Tuning a minibinder against a YceI-like protein

Our target was a lipid/polyisoprenoid-binding YceI-like domain-containing protein from a Cyclobacteriaceae bacterium, possibly just one domain of it. The site consisted largely of loops, with some helix and strand alongside.

The target's sequence: MKNILFLTLALIFGTSINSSAQKFNIDNEISSLTIFGTSTLHDWKLNAEKIIGNAEFEITGKKLKSIKALSIEVPVEPMKSGLDAIDSHMRTAMTANNSSVVTFILKEVTMLAQNTIGGYTVQANGNITIIKNTKPVALQATIEMKDDGSIRIFGETHINMTDYGVAPPQAEMGSIKTEDEVKVVFDVVFVK

The starting minibinder, 63 residues long: MSEEEEKEFKKMMEELEREFKELRKEYENKDDDEDEEEYDILSRILAQAMIPLQIFYELIKNQ

Predicted structure:
Amino acid sequence: MKNILFLTLALIFGTSINSSAQKFNIDNEISSLTIFGTSTLHDWKLNAEKIIGNAEFEITGKKLKSIKALSIEVPVEPMKSGLDAIDSHMRTAMTANNSSVVTFILKEVTMLAQNTIGGYTVQANGNITIIKNTKPVALQATIEMKDDGSIRIFGETHINMTDYGVAPPQAEMGSIKTEDEVKVVFDVVFVK
Amino acid sequence: MSEEEEKEFKKMMEELEREFKELRKEYENKDDDEDEEEYDILSRILAQAMIPLQIFYELIKNQ
Repeated sequence: MKNILFLTLALIFGTSINSSAQKFNIDNEISSLTIFGTSTLHDWKLNAEKIIGNAEFEITGKKLKSIKALSIEVPVEPMKSGLDAIDSHMRTAMTANNSSVVTFILKEVTMLAQNTIGGYTVQANGNITIIKNTKPVALQATIEMKDDGSIRIFGETHINMTDYGVAPPQAEMGSIKTEDEVKVVFDVVFVK
Repeated sequence: MSEEEEKEFKKMMEELEREFKELRKEYENKDDDEDEEEYDILSRILAQAMIPLQIFYELIKNQ
């Protein structure tokens, strides 16, 4: 009887601990990623039309305990500007070149601190790959645990195009030179 | 990327560069505040189209 009671208690206790890693995927419809650049004349931007990603979050109750894995893929797409003919040609070319992907893979969480109920600051190291060039990055982001069980991660980071073998654009007219550094602003929502 | 797609990208890039050059020439000697604002708006539209296209071309070309 004591052994049966102990086994029953261990089963009940084991099943009431919600500290296992849970798998989430990005909801593209409510997520965004925008690349902002500067030039000698005008700023420019590039919106991600599609964001694919998954993560494993360790959650106990309503608290985020750790991020076990996270990866994001962003197909390279042109900014839809007001030039529909150009945007249409770019979409056709992008469909034909399915391998033009920018990825982020989380390597290590270096800090995870709770700031508010359901709100966290995270610092992390990861790898960004553009085509065949992979570089380590350190970034900081804010995490919101939403009431519907989704997890929003948002922030910004900076990269240099030349680190990935991309020459900053120049106009042959000599009037526009783009800066090498670009700002990546992200706001992604993970759902179960 | 096919050879035909690459030719179309290059053609679009050349057309945008030509339009920017023509816009710059049209406003080069104007010093009215209204003309400067119009140049700024039009050049922003052209740059916003041209710069992302050049970046995509570099990315796709190097595949």

All structures and binding effects here were computed, and none was measured. Each mutant was compared with its parent, the best design up to that point, and every substitution was in the binder.

We began with E58->Q, and the binder ended up stronger in the prediction. The starting design had no reliable placement on the target. Now Q58, in the binder's second helix, lay against target V166 and A167 and hydrogen-bonded to the A167 backbone. An uncharged amide that can donate a hydrogen bond probably suited this spot better than a carboxylate. This mutant became the parent.

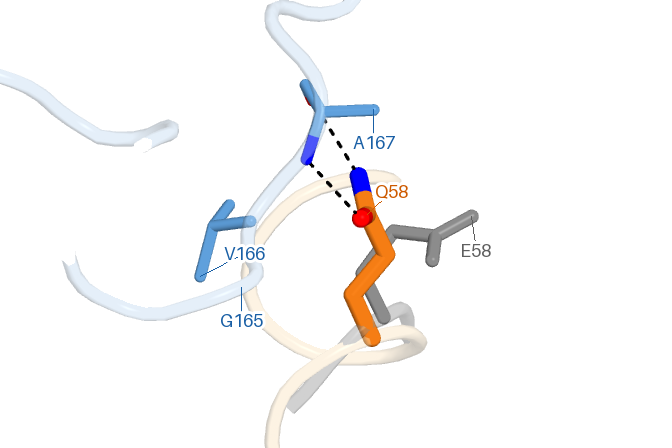
E58->Q beside target G165, V166 and A167, with the old side chain gray, the new one orange and target residues blue. Here and below, any dashes link polar atoms that lie close in one sampled model; the description keeps to bonds found in a majority of the models.

Once I51->P was made, the predicted grip was far looser. I51, in the second helix, had rested against target W44, P169 and T178, and the mutant could not be placed with confidence. Proline probably both disrupted the helix and removed useful hydrophobic bulk.

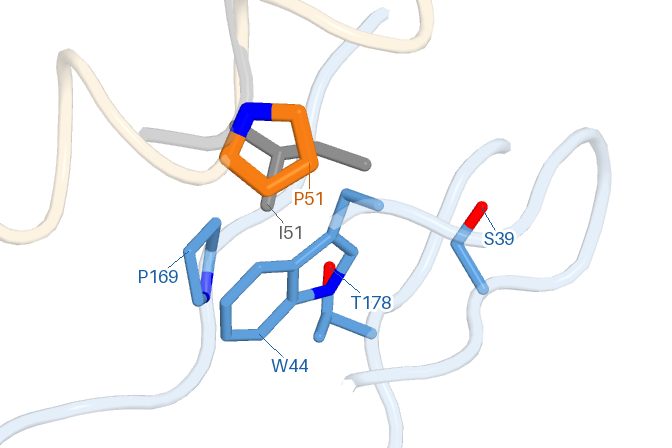
I51->P with target S39, W44, P169 and T178.

R24->V + Q54->V left the binder with far weaker predicted binding. R24, in the first helix, had formed a salt bridge with target E172, while Q54, in the second, had touched target P169 and hydrogen-bonded to the Q170 backbone. Valine can make neither polar interaction, and the model lost its defined binding mode. Either substitution could have been responsible.

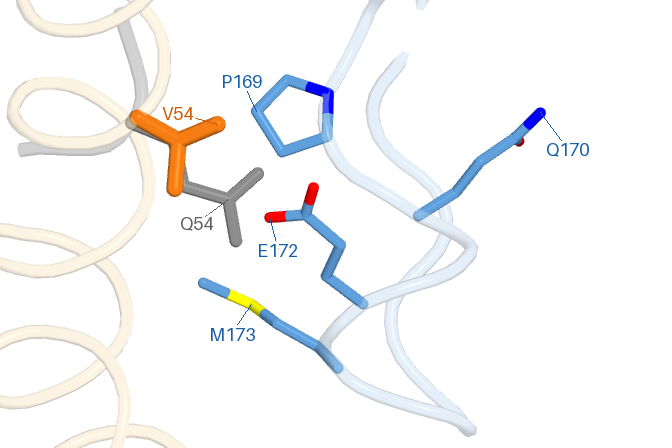
Q54->V with target P169, Q170, E172 and M173.

Of the parent and the K21->R mutant, neither was predicted to bind better. In the first helix, K21 had leaned on target E172, and R21 reached it through a backbone hydrogen bond. Binder F20 also met E172, and binder Q63 bonded to target N98, without any net benefit. We kept the parent.

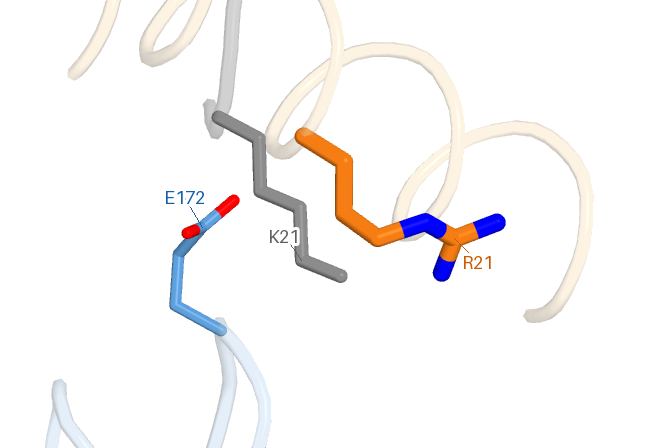
K21->R with target E172.

When we introduced Y39->F, we saw steady binding in the model. Neither ring made lasting contact with the target from this second-helix position, so the hydroxyl was apparently dispensable.

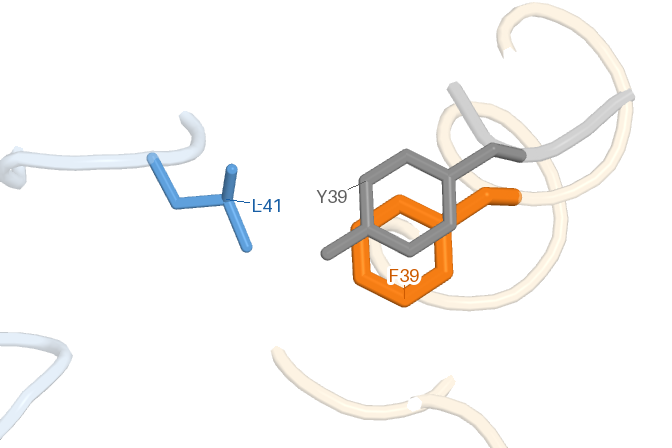
Y39->F with target L41.

Given I55->K, the binder was expected to bind far worse. I55, in the second helix, had nestled among target W44, L46, M161 and P169, and no dependable complex emerged with lysine. Burying a charge among those nonpolar side chains was probably too costly.

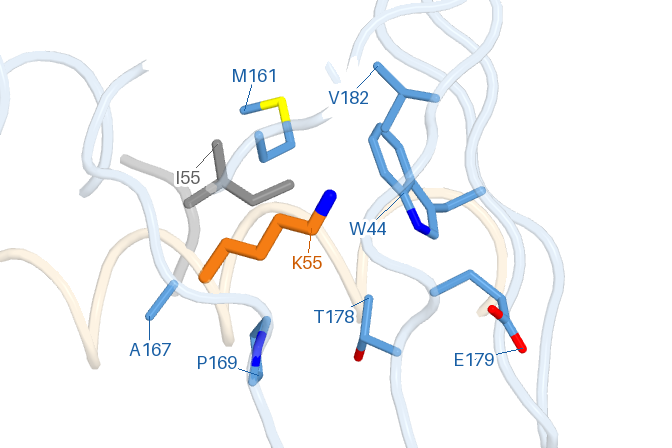
I55->K with target W44, M161, A167, P169, T178, E179 and V182.

Swapping in M12->S + R24->I gave a much weaker binder by prediction. M12, in the first helix, had touched target H89, R24 had paired with target E172, and the mutant's placement became uncertain. Both mutants lacking R24 had fared badly, which suggested that its salt bridge mattered, although neither isolated it.

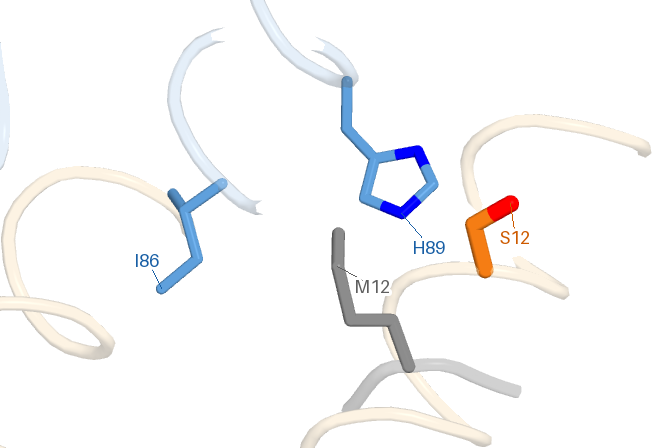
M12->S with target I86 and H89.

With E5->L + K21->R in place, the modelled grip tightened. Near the start of the first helix, E5 had hydrogen-bonded to target N97, whereas L5 sat against target A93. R21 held no lasting contact here, while binder F20 met target E172 and binder N62 bonded to the target's G165 backbone. Since K21->R alone had been neutral, the gain probably came from laying leucine against the target's helix. Both substitutions were carried forward.

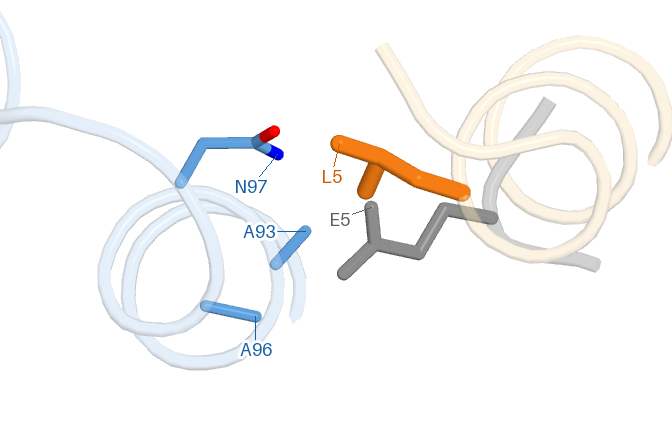
E5->L with target A93, A96 and N97.

A47->V left the binder holding the target more tightly in the prediction. Both residues touched target H42 from the second helix, so the contacts did not explain the gain, though valine may have filled the space more snugly. This became the parent.

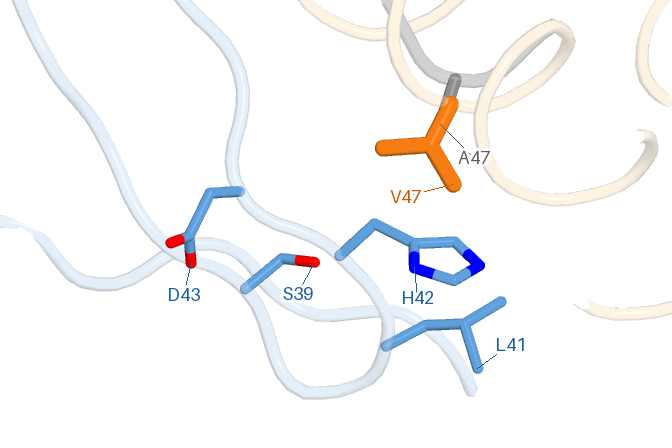
A47->V with target S39, L41, H42 and D43.

Between the parent and the M12->K + A49->Q mutant, the better predicted binder was the mutant. Binder position 12 shifted from target I86 and H89 to A85 and M90. In the second helix, A49 had only grazed target L83 and I86, whereas Q49 lay along L83 and hydrogen-bonded to the A85 backbone. Binder L5 gained target M94, binder E8 gained M90, and binder F56 traded M90 for L83. Glutamine's longer reach plausibly helped, but the credit could not be divided. We carried both forward.

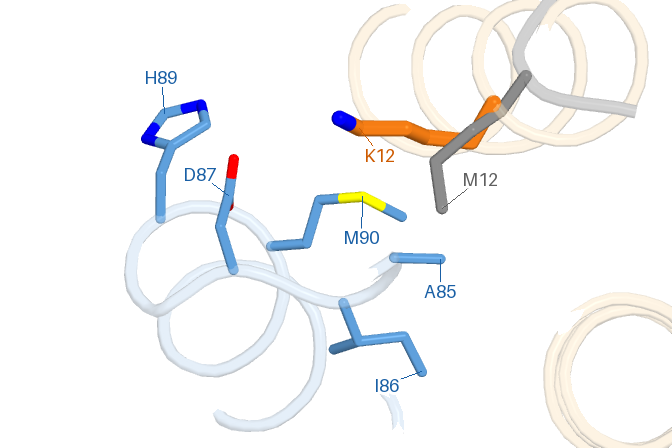
M12->K with target A85, I86, D87, H89 and M90.

On introducing E19->Q + P52->A, we saw about the same predicted binding. Position 19, in the first helix, made no sustained contact either way. P52, in the second, had fitted against target L46, S81 and L83, while alanine just brushed L46 and G82. Binder L5 and F9 lost contacts on the target's helix, perhaps offset by a salt bridge from binder R21 to target E172 and by binder V47 reaching target I176. The parent stayed.

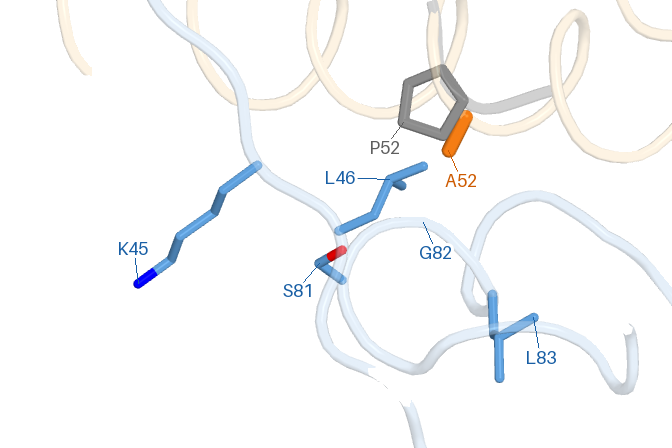
P52->A with target K45, L46, S81, G82 and L83.

Given K11->E + R18->K, the binder was expected to bind much as before. Neither first-helix position engaged the target, before or after, which probably explained why even a charge reversal was tolerated. Binder E17 lost its hydrogen bond to target E172, and binder L59 and Q63 lost contacts with target S100, at no evident cost.

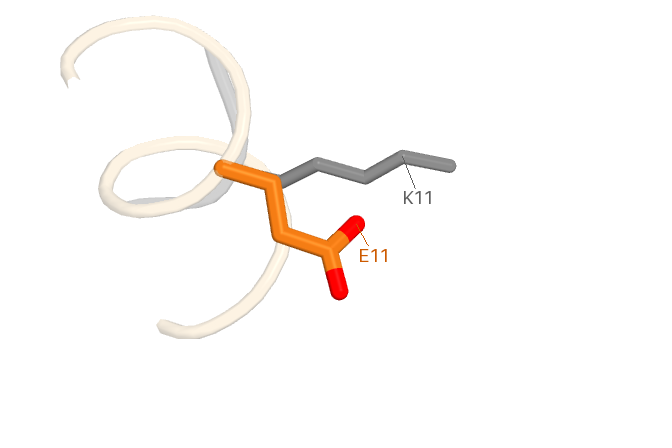
K11->E, with no target residue near enough to draw.

With F9->W + I51->L swapped in, the binder came out weaker in the model. F9, in the first helix, had touched target M90 and M94, but tryptophan kept only M90. L51 retained isoleucine's partners and added target Q170 and I176. Meanwhile, binder E8, K12 and L59 lost contacts with target M90, A85 and S100, respectively. The bigger ring may have unsettled the first helix, though leucine's shape could also have been at fault.

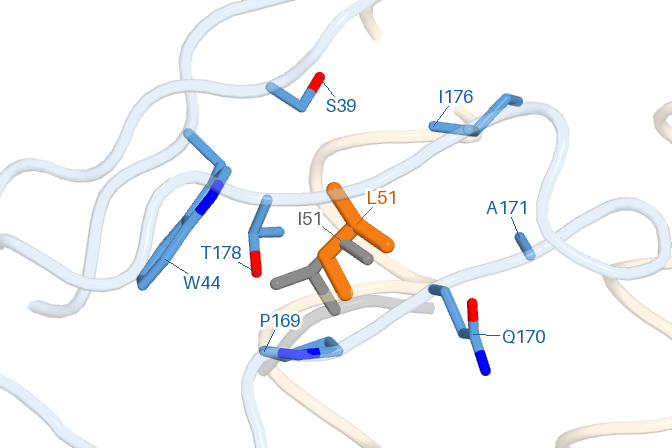
I51->L with target S39, W44, P169, Q170, A171, I176 and T178.

Once E19->Q + E36->I was made, the computed grip was about as tight as the parent's. Position 36, in the second helix, stayed clear of the target, as did position 19, so removing their charges apparently mattered little.

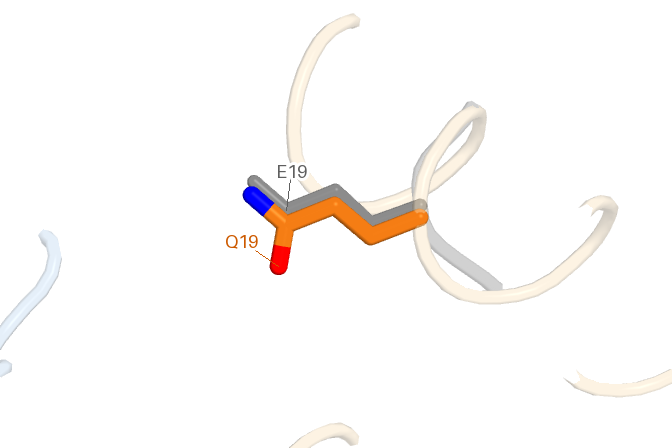
E19->Q, with no target residue within drawing range.

V47->Q + Q58->Y left the binder predicted to bind less tightly. Q47 kept valine's contact with target H42 and added hydrogen bonds to target S39 and the H42 backbone. Y58 still covered target V166 and A167 but lacked the backbone hydrogen bond, and binder I55 slipped off target L46. Losing the Q58 amide was a plausible cause, though not an isolated one. Extra hydrogen bonds did not ensure a better design.

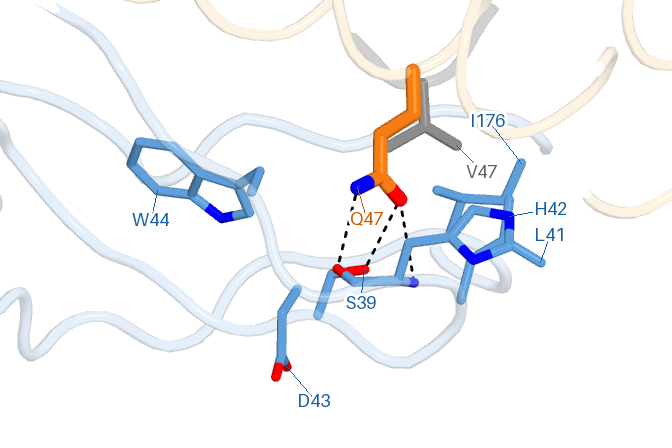
V47->Q with target S39, L41, H42, D43, W44 and I176.

Of the parent and the D40->Y mutant, the prediction favored the parent. In the second helix, D40 had scarcely reached target H42, and tyrosine pressed against it. However, binder E17, Q49 and L59 lost contacts with target A171, L83 and S100, respectively. The bulky ring may have nudged the whole binder out of position.

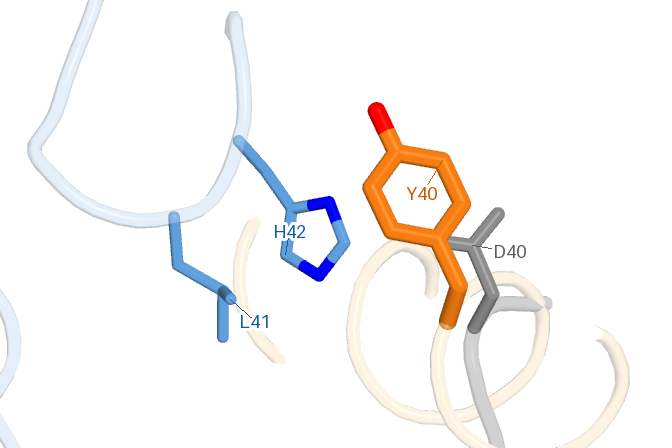
D40->Y with target L41 and H42.

When we introduced R21->S, predicted binding held steady. R21 had leaned on target E172 in this parent, and serine hardly reached it. Binder K12 also lost target M90, and binder Q63 no longer rested against target S100. With lysine, arginine and serine all tolerated, position 21 seemed to contribute little.

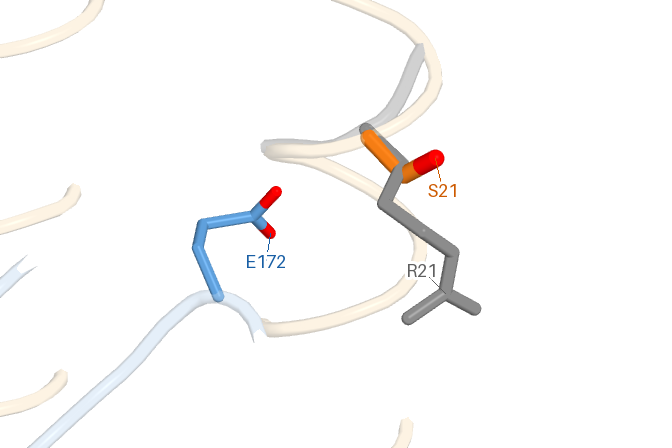
R21->S with target E172.

The best design overall carried E5->L + M12->K + K21->R + A47->V + A49->Q + E58->Q. It was predicted to bind far better than the start, with a confidently modelled interface.

Its sequence: MSEELEKEFKKKMEELEREFRELRKEYENKDDDEDEEEYDILSRILVQQMIPLQIFYQLIKNQ

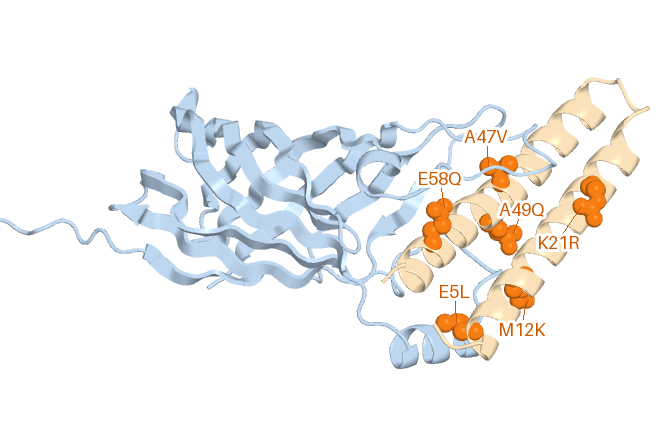
The final complex, with the target pale blue, the binder pale orange and side chains that differ from the start as orange spheres.

So what did this target want? The predictions favored a nonpolar core on the binder's second helix, with I51 and I55 against target W44 and P169, F56 against target L46, V76, M79 and L83, and valine at binder position 47 beside target H42. Around that core, they favored glutamines at binder positions 58, 54 and 49, bonding to the backbone of target A167, Q170 and A85, although only Q58 was tested alone.

On the first helix, the favored design laid L5 and F9 against the target's A93, M90 and M94, and kept a positive R24 opposite target E172. Binder positions 11, 18, 19, 21, 36 and 39 tolerated the changes tried. The predictions argued against proline at 51, a charge at 55 and tyrosine at 40 and, less conclusively, against losing R24 or placing larger rings at 9 and 58.